Nanobody variants against a YolD-like protein

The target is a YolD-like family protein from Paenibacillaceae.

Target sequence: MKMMNVAKRPERDESDLEELGDKLGEAKHERSEMLLTVWGKSEVIRGRIVELDANTRKVHVTQFGGEMVKIPFMDIMRAENSGA

Starting nanobody, numbered sequentially along the chain: EVQLVESGGGLVQPGGSLTLSCAASGFTSDIRFMAWYRQAPGKKRELVAFIIGKDFQIYMDSVKGRFTISRDNAKNSVYLQMNSLRAEDTAVYYCAARRRGAGYYSWGQGTLVTVSS

All structures and outcomes here are computed, not measured by experiment.

Round 1 makes the binder mutations Phe50Val and Arg98Asn. Phe50 touches target Leu17 and Phe73, while Arg98 forms a salt bridge with target Asp22. Where does the variant stand against the starting design in predicted binding?

Result: Behind it. No reliable binding arrangement emerges. Lost hydrophobic bulk, lost positive charge or both could be responsible.

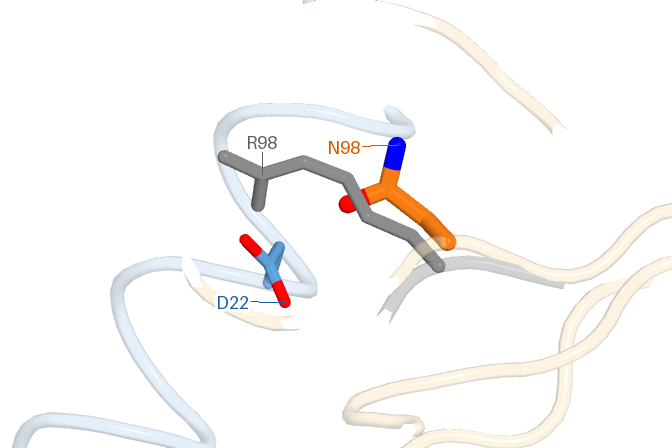
Arg98Asn overlaid on the earlier pose beside target Asp22, with the old side chain gray, the new one orange and the target blue. In every panel, a dashed line is a polar contact in that particular model; only those that persist from model to model count as bonds in the text.

Round 2 tries Phe56Tyr in the binder's CDR2 loop, where Phe56 rests against target Leu52, Asp53, Arg57 and Phe73. Is this expected to improve, impair or maintain binding?

Result: It likely impairs binding. The new contacts are uncertain, but the added hydroxyl may be hard to accommodate in this partly hydrophobic site.

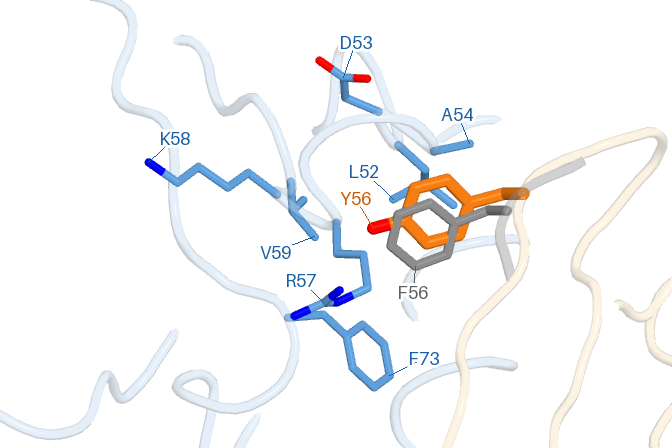
Phe56Tyr with target Leu52, Asp53, Arg57 and Phe73.

Round 3 combines Phe33His and Phe56Glu. Phe33, in CDR1, touches target Glu18, and Phe56 lies against target Leu52 and Phe73. Would you predict a stronger or weaker binder?

Result: Weaker, as modelled, with no dependable placement. A carboxylate plausibly suits those hydrophobic neighbors poorly, though the histidine may also contribute.

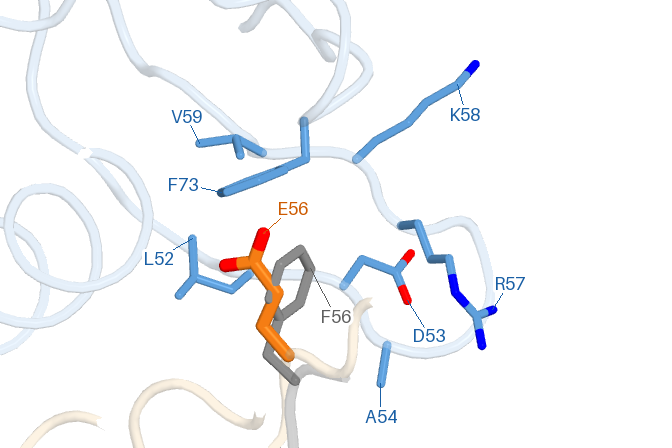
Phe56Glu overlaid on the earlier pose, with target Leu52, Asp53 and Phe73.

Round 4 pairs Asp55Thr with Phe56Val. Asp55 only grazes target Ala54, beside the patch that Phe56 covers. True or false: the pair is predicted to favor binding over the best design so far.

Result: False; it is predicted to disfavor binding. The complex is uncertain, but valine may be too short to replace the ring.

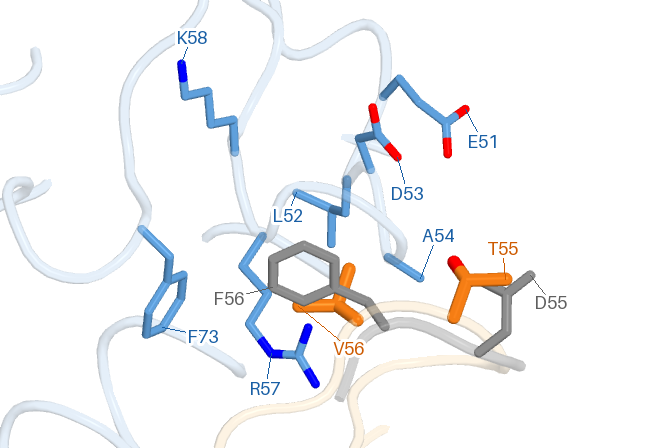
Asp55Thr and Phe56Val overlaid on the earlier pose, with target Leu52, Ala54 and Phe73.

Round 5 introduces Phe56Trp and Ile58Tyr at CDR2 positions that both touch target Arg57 and Phe73. Where does the variant land relative to the best design so far?

Result: Below it in predicted binding. The binder cannot be placed reliably; two enlarged side chains might crowd their shared surface.

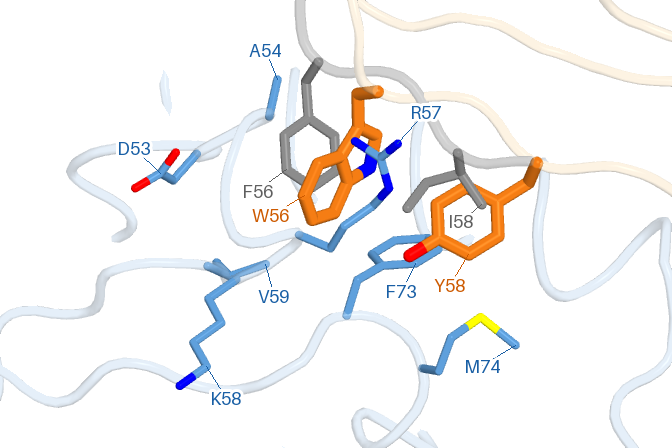
Phe56Trp and Ile58Tyr with target Arg57, Phe73 and Met74.

Round 6 makes Phe56Asn and Tyr105Gly, replacing the ring beside target Phe73 and a CDR3 ring against target Glu18. Is predicted binding ahead of, behind or level with the best design so far?

Result: Behind. There are no trustworthy new contacts to inspect, but removing two aromatic rings probably sacrifices packing.

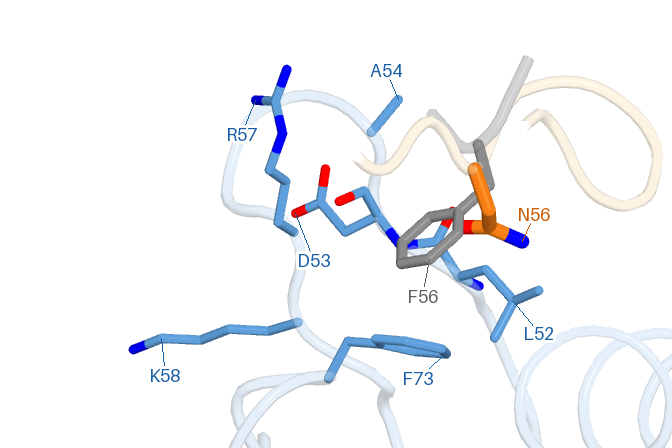
Phe56Asn overlaid on the earlier pose, with target Leu52, Arg57 and Phe73.

Round 7 tests Ile58Ala alone. The isoleucine leans on target Arg57 and Phe73. What is the likely effect on binding?

Result: It likely impairs binding. The geometry is unresolved, though alanine's methyl group presumably cannot reach the surface isoleucine covers.

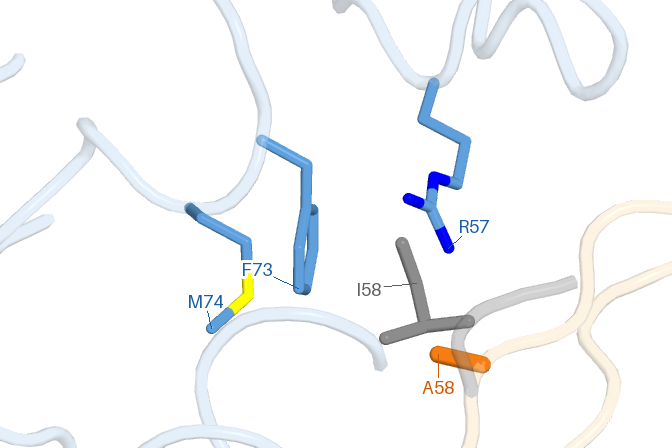
Ile58Ala with target Arg57, Phe73 and Met74.

Round 8 tries Phe56Leu, putting a branched hydrophobic side chain where the ring meets target Leu52, Asp53, Arg57 and Phe73. Would you expect a stronger or weaker binder?

Result: Weaker by prediction, without a convincing bound structure. Hydrophobicity alone seems insufficient here, so the ring's shape may matter.

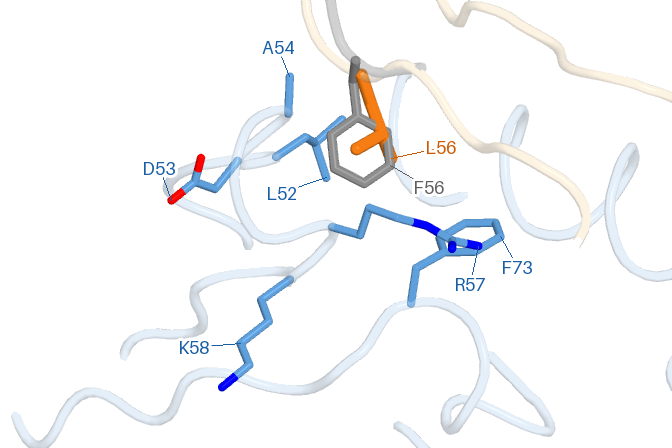
Phe56Leu with target Leu52, Asp53, Arg57 and Phe73.

Round 9 combines Ile52Leu and Arg100Met. Binder Ile52 touches target Gly21 and Leu52, while Arg100, in CDR3, touches target Glu26 and forms a salt bridge with Glu30. True or false: predicted binding improves.

Result: False; it is about unchanged, and the starting design stays. The new leucine keeps the same partners, and methionine lies along target Glu26, His29 and Glu30. Binder Phe33 and Phe50 gain contact with target Asp22 and Gly21, respectively. Added packing may offset the lost salt bridge.

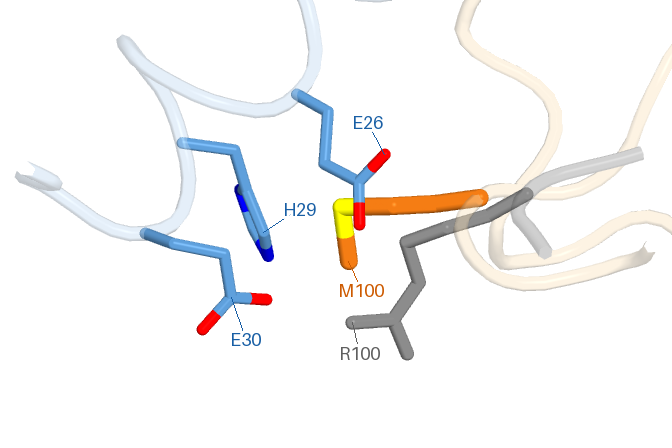
Arg100Met with target Glu26, His29 and Glu30.

Round 10 makes Arg32Asn and Arg100Tyr. Arg32, in CDR1, touches and hydrogen-bonds to target His29, while Arg100 engages target Glu26 and Glu30. Where does this variant land against the best design so far?

Result: Far above it in predicted binding, and both mutations carry forward. Asn32 hydrogen-bonds to target Asp22 and touches Gly25, Tyr100 rests on target His29, and binder Phe50 reaches target Gly21. A short polar residue and a ring may together fit this helix better than two long arginines.

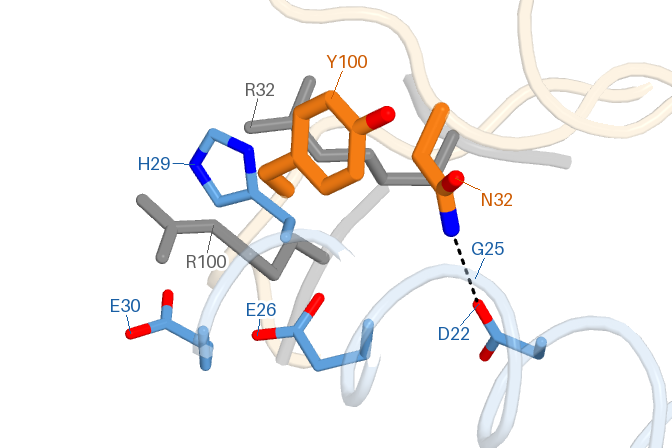
Arg32Asn and Arg100Tyr with target Asp22, Gly25 and His29.

Round 11 pairs Phe56Tyr with Gln57Tyr. Phe56 sits against target Leu52 and Phe73, and binder Gln57 hydrogen-bonds to target Arg57 through backbone and side chain. Where does predicted binding stand against the best design so far?

Result: Far behind, with no credible docking arrangement. Tyrosine at 56 is already unfavorable alone, and losing glutamine's side-chain bond may add to the cost.

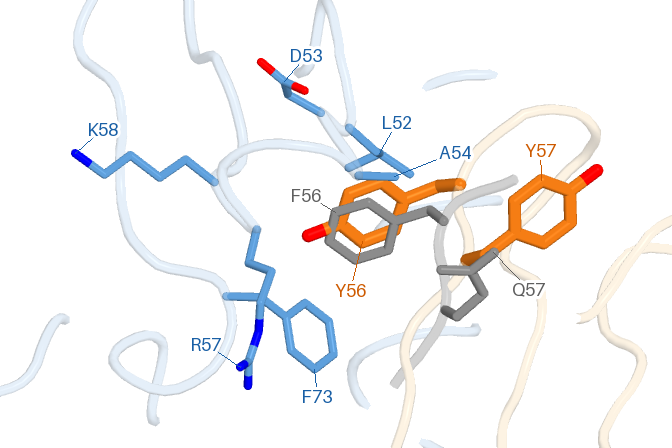
Phe56Tyr and Gln57Tyr with target Leu52, Arg57 and Phe73.

Round 12 tries Phe33Leu. The binder's ring now touches target Glu18 and Asp22. Would you estimate that this improves, impairs or maintains binding?

Result: It likely improves binding greatly, and is kept. Leu33 nestles against target Gly21 and Asp22. Binder Asn32 adds a hydrogen bond to the backbone of target Asp22, and Phe50 reaches target Glu18. Leucine may fit more snugly over the flat spot that glycine leaves on the helix.

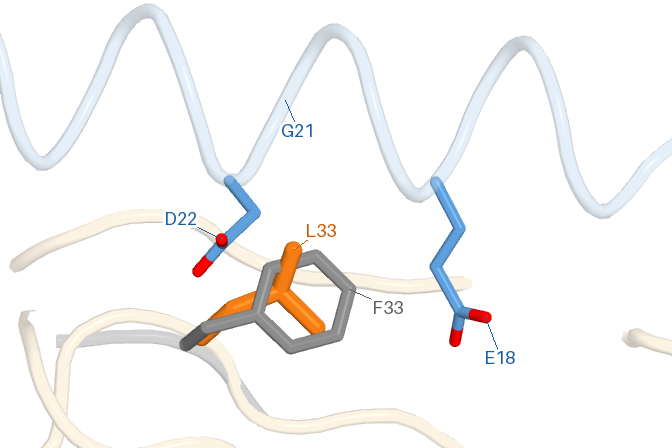
Phe33Leu with target Glu18, Gly21 and Asp22.

Round 13 introduces Asn32Arg and Tyr105Leu. Asn32 hydrogen-bonds to target Asp22 and touches Gly25, while Tyr105 touches and hydrogen-bonds to target Glu18. Is the modelled binder stronger or weaker?

Result: Much weaker, as modelled. Arg32 keeps the bond to the backbone of target Asp22 and forms a salt bridge with its side chain. Leu105 still touches target Glu18, but that residue loses its hydrogen bonds from binder positions 105 and 37, and Leu33 leaves target Gly21. These losses may outweigh the new charge pair.

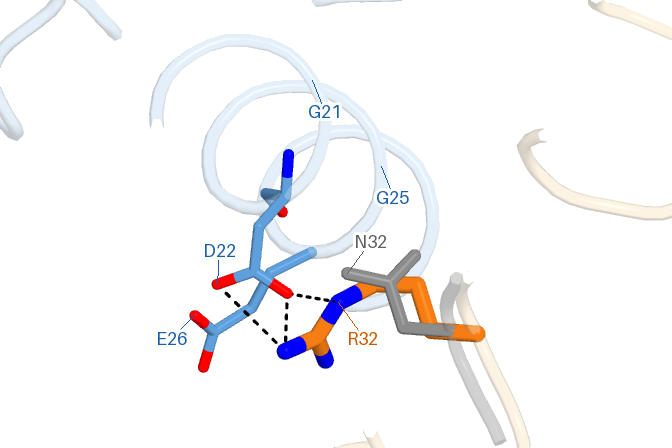
Asn32Arg with target Asp22, Gly25 and Glu26.

Round 14 makes Phe50Arg and Tyr100Phe. Phe50 contacts target Leu17, Glu18 and Phe73, and Tyr100 contacts target Glu26 and His29. True or false: these mutations are expected to favor binding.

Result: False; they are expected to disfavor it strongly. The binder's placement is uncertain. Burying a charge beside hydrophobic residues is a plausible cause, though the lost hydroxyl is not tested separately.

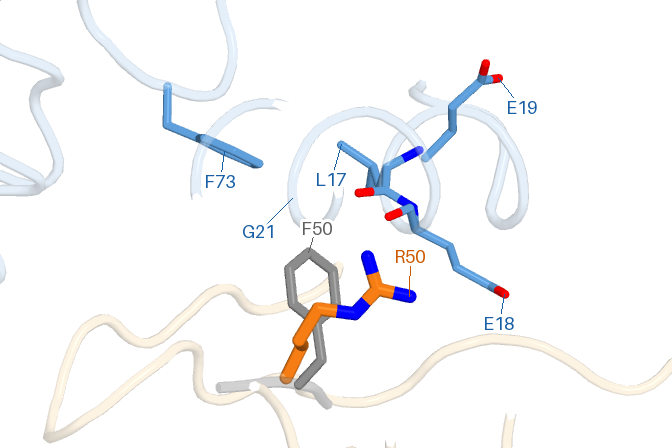
Phe50Arg with target Leu17, Glu18 and Phe73.

Round 15 applies Phe56Leu to the best design so far, whose ring still meets target Leu52, Asp53, Arg57 and Phe73. Where does the variant land?

Result: Below that design in predicted binding. Leucine keeps the other partners but misses target Asp53, and binder Gln57 loses its side-chain hydrogen bond to target Arg57. The ring may both fill the site and help position its neighbor.

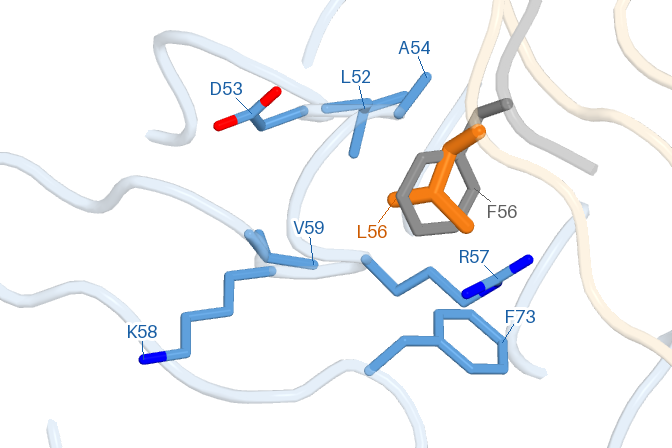
Phe56Leu among target Leu52, Asp53, Arg57 and Phe73.

Round 16 combines Ile52Val and Arg98Lys. Binder Ile52 touches target Gly21 and Leu52, and Arg98 pairs with target Asp22. Where does predicted binding stand against the best design so far?

Result: Ahead, and both mutations are kept. Valine retains isoleucine's partners, while Lys98 forms salt bridges with target Glu18 and Asp22. Binder Met60 gains contact with target Glu14, though Leu33 leaves target Gly21 and Tyr37 loses its bond to target Glu18. Bridging both acids may explain the gain, but neither mutation is isolated.

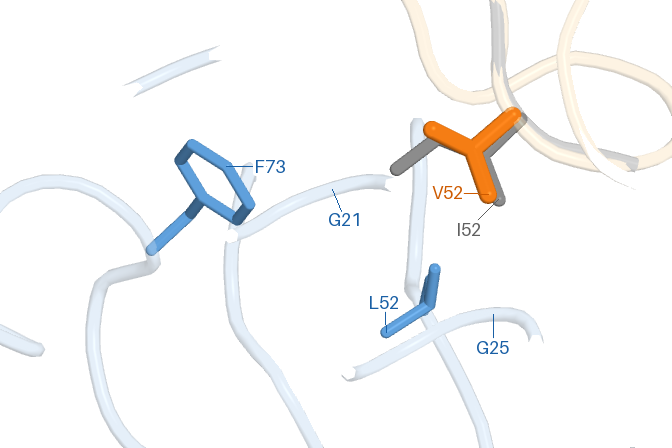
Ile52Val with target Gly21, Gly25 and Leu52.

Round 17 makes Val52Tyr and Gly101Asp. Binder Val52 touches target Gly21 and Leu52, and Gly101, in CDR3, just brushes target Glu26. Is binding likely to improve, suffer or hold?

Result: It likely suffers greatly. Tyrosine keeps target Leu52 but trades Gly21 for Gly25. Asp101 makes a backbone hydrogen bond to target Glu26, yet brings negative charge near both Glu26 and Glu30. Repulsion and excess bulk could each contribute.

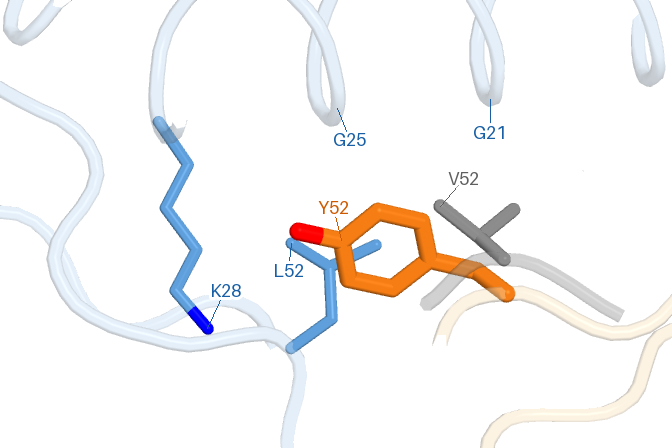
Val52Tyr with target Gly21, Gly25 and Leu52.

Round 18 pairs Phe50Tyr with Gly101Pro. Phe50 rests on target Leu17 and Glu18, and Gly101 skims target Glu26. Would you predict a stronger or weaker binder?

Result: Much weaker by prediction. Tyr50 keeps its packing and adds hydrogen bonds to the backbone of target Leu17 and Gly21. Pro101 hardly meets target Glu26, and binder Asp55 loses contact with target Ala54. These contacts do not explain so large a drop, though proline might strain the loop.

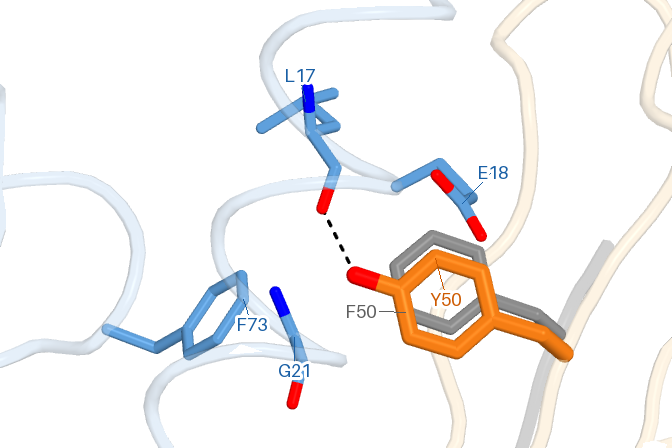
Phe50Tyr with target Leu17, Glu18 and Gly21.

The best design overall comes from round 16 and is predicted to bind far better than the start. It carries Arg32Asn, Phe33Leu, Ile52Val, Arg98Lys and Arg100Tyr.

Final sequence: EVQLVESGGGLVQPGGSLTLSCAASGFTSDINLMAWYRQAPGKKRELVAFIVGKDFQIYMDSVKGRFTISRDNAKNSVYLQMNSLRAEDTAVYYCAAKRYGAGYYSWGQGTLVTVSS

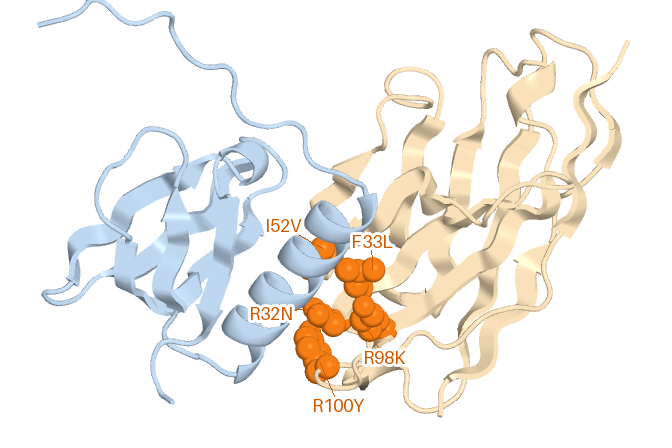
The whole final complex, with the target pale blue, the binder pale orange and side chains that differ from the start as orange spheres.

The predictions favor a hydrophobic CDR2 face over target Leu17, Gly21, Leu52 and Phe73. Single mutations support phenylalanine over tyrosine or leucine at binder position 56, isoleucine over alanine at 58 and, in CDR1, leucine over phenylalanine at 33. Support for Phe50 and a compact aliphatic residue at 52 comes only from paired mutations.

Along the target's acidic helix, paired mutations favor binder Asn32 bonding to Asp22, Lys98 bridging Glu18 and Asp22, Tyr105 bonding to Glu18, and Tyr100 covering Glu26 and His29. The predictions argue against replacing binder Phe56 or trimming Ile58 to alanine and, more tentatively, against charges on the hydrophobic face, a bulky ring at 52, or aspartate or proline in place of Gly101.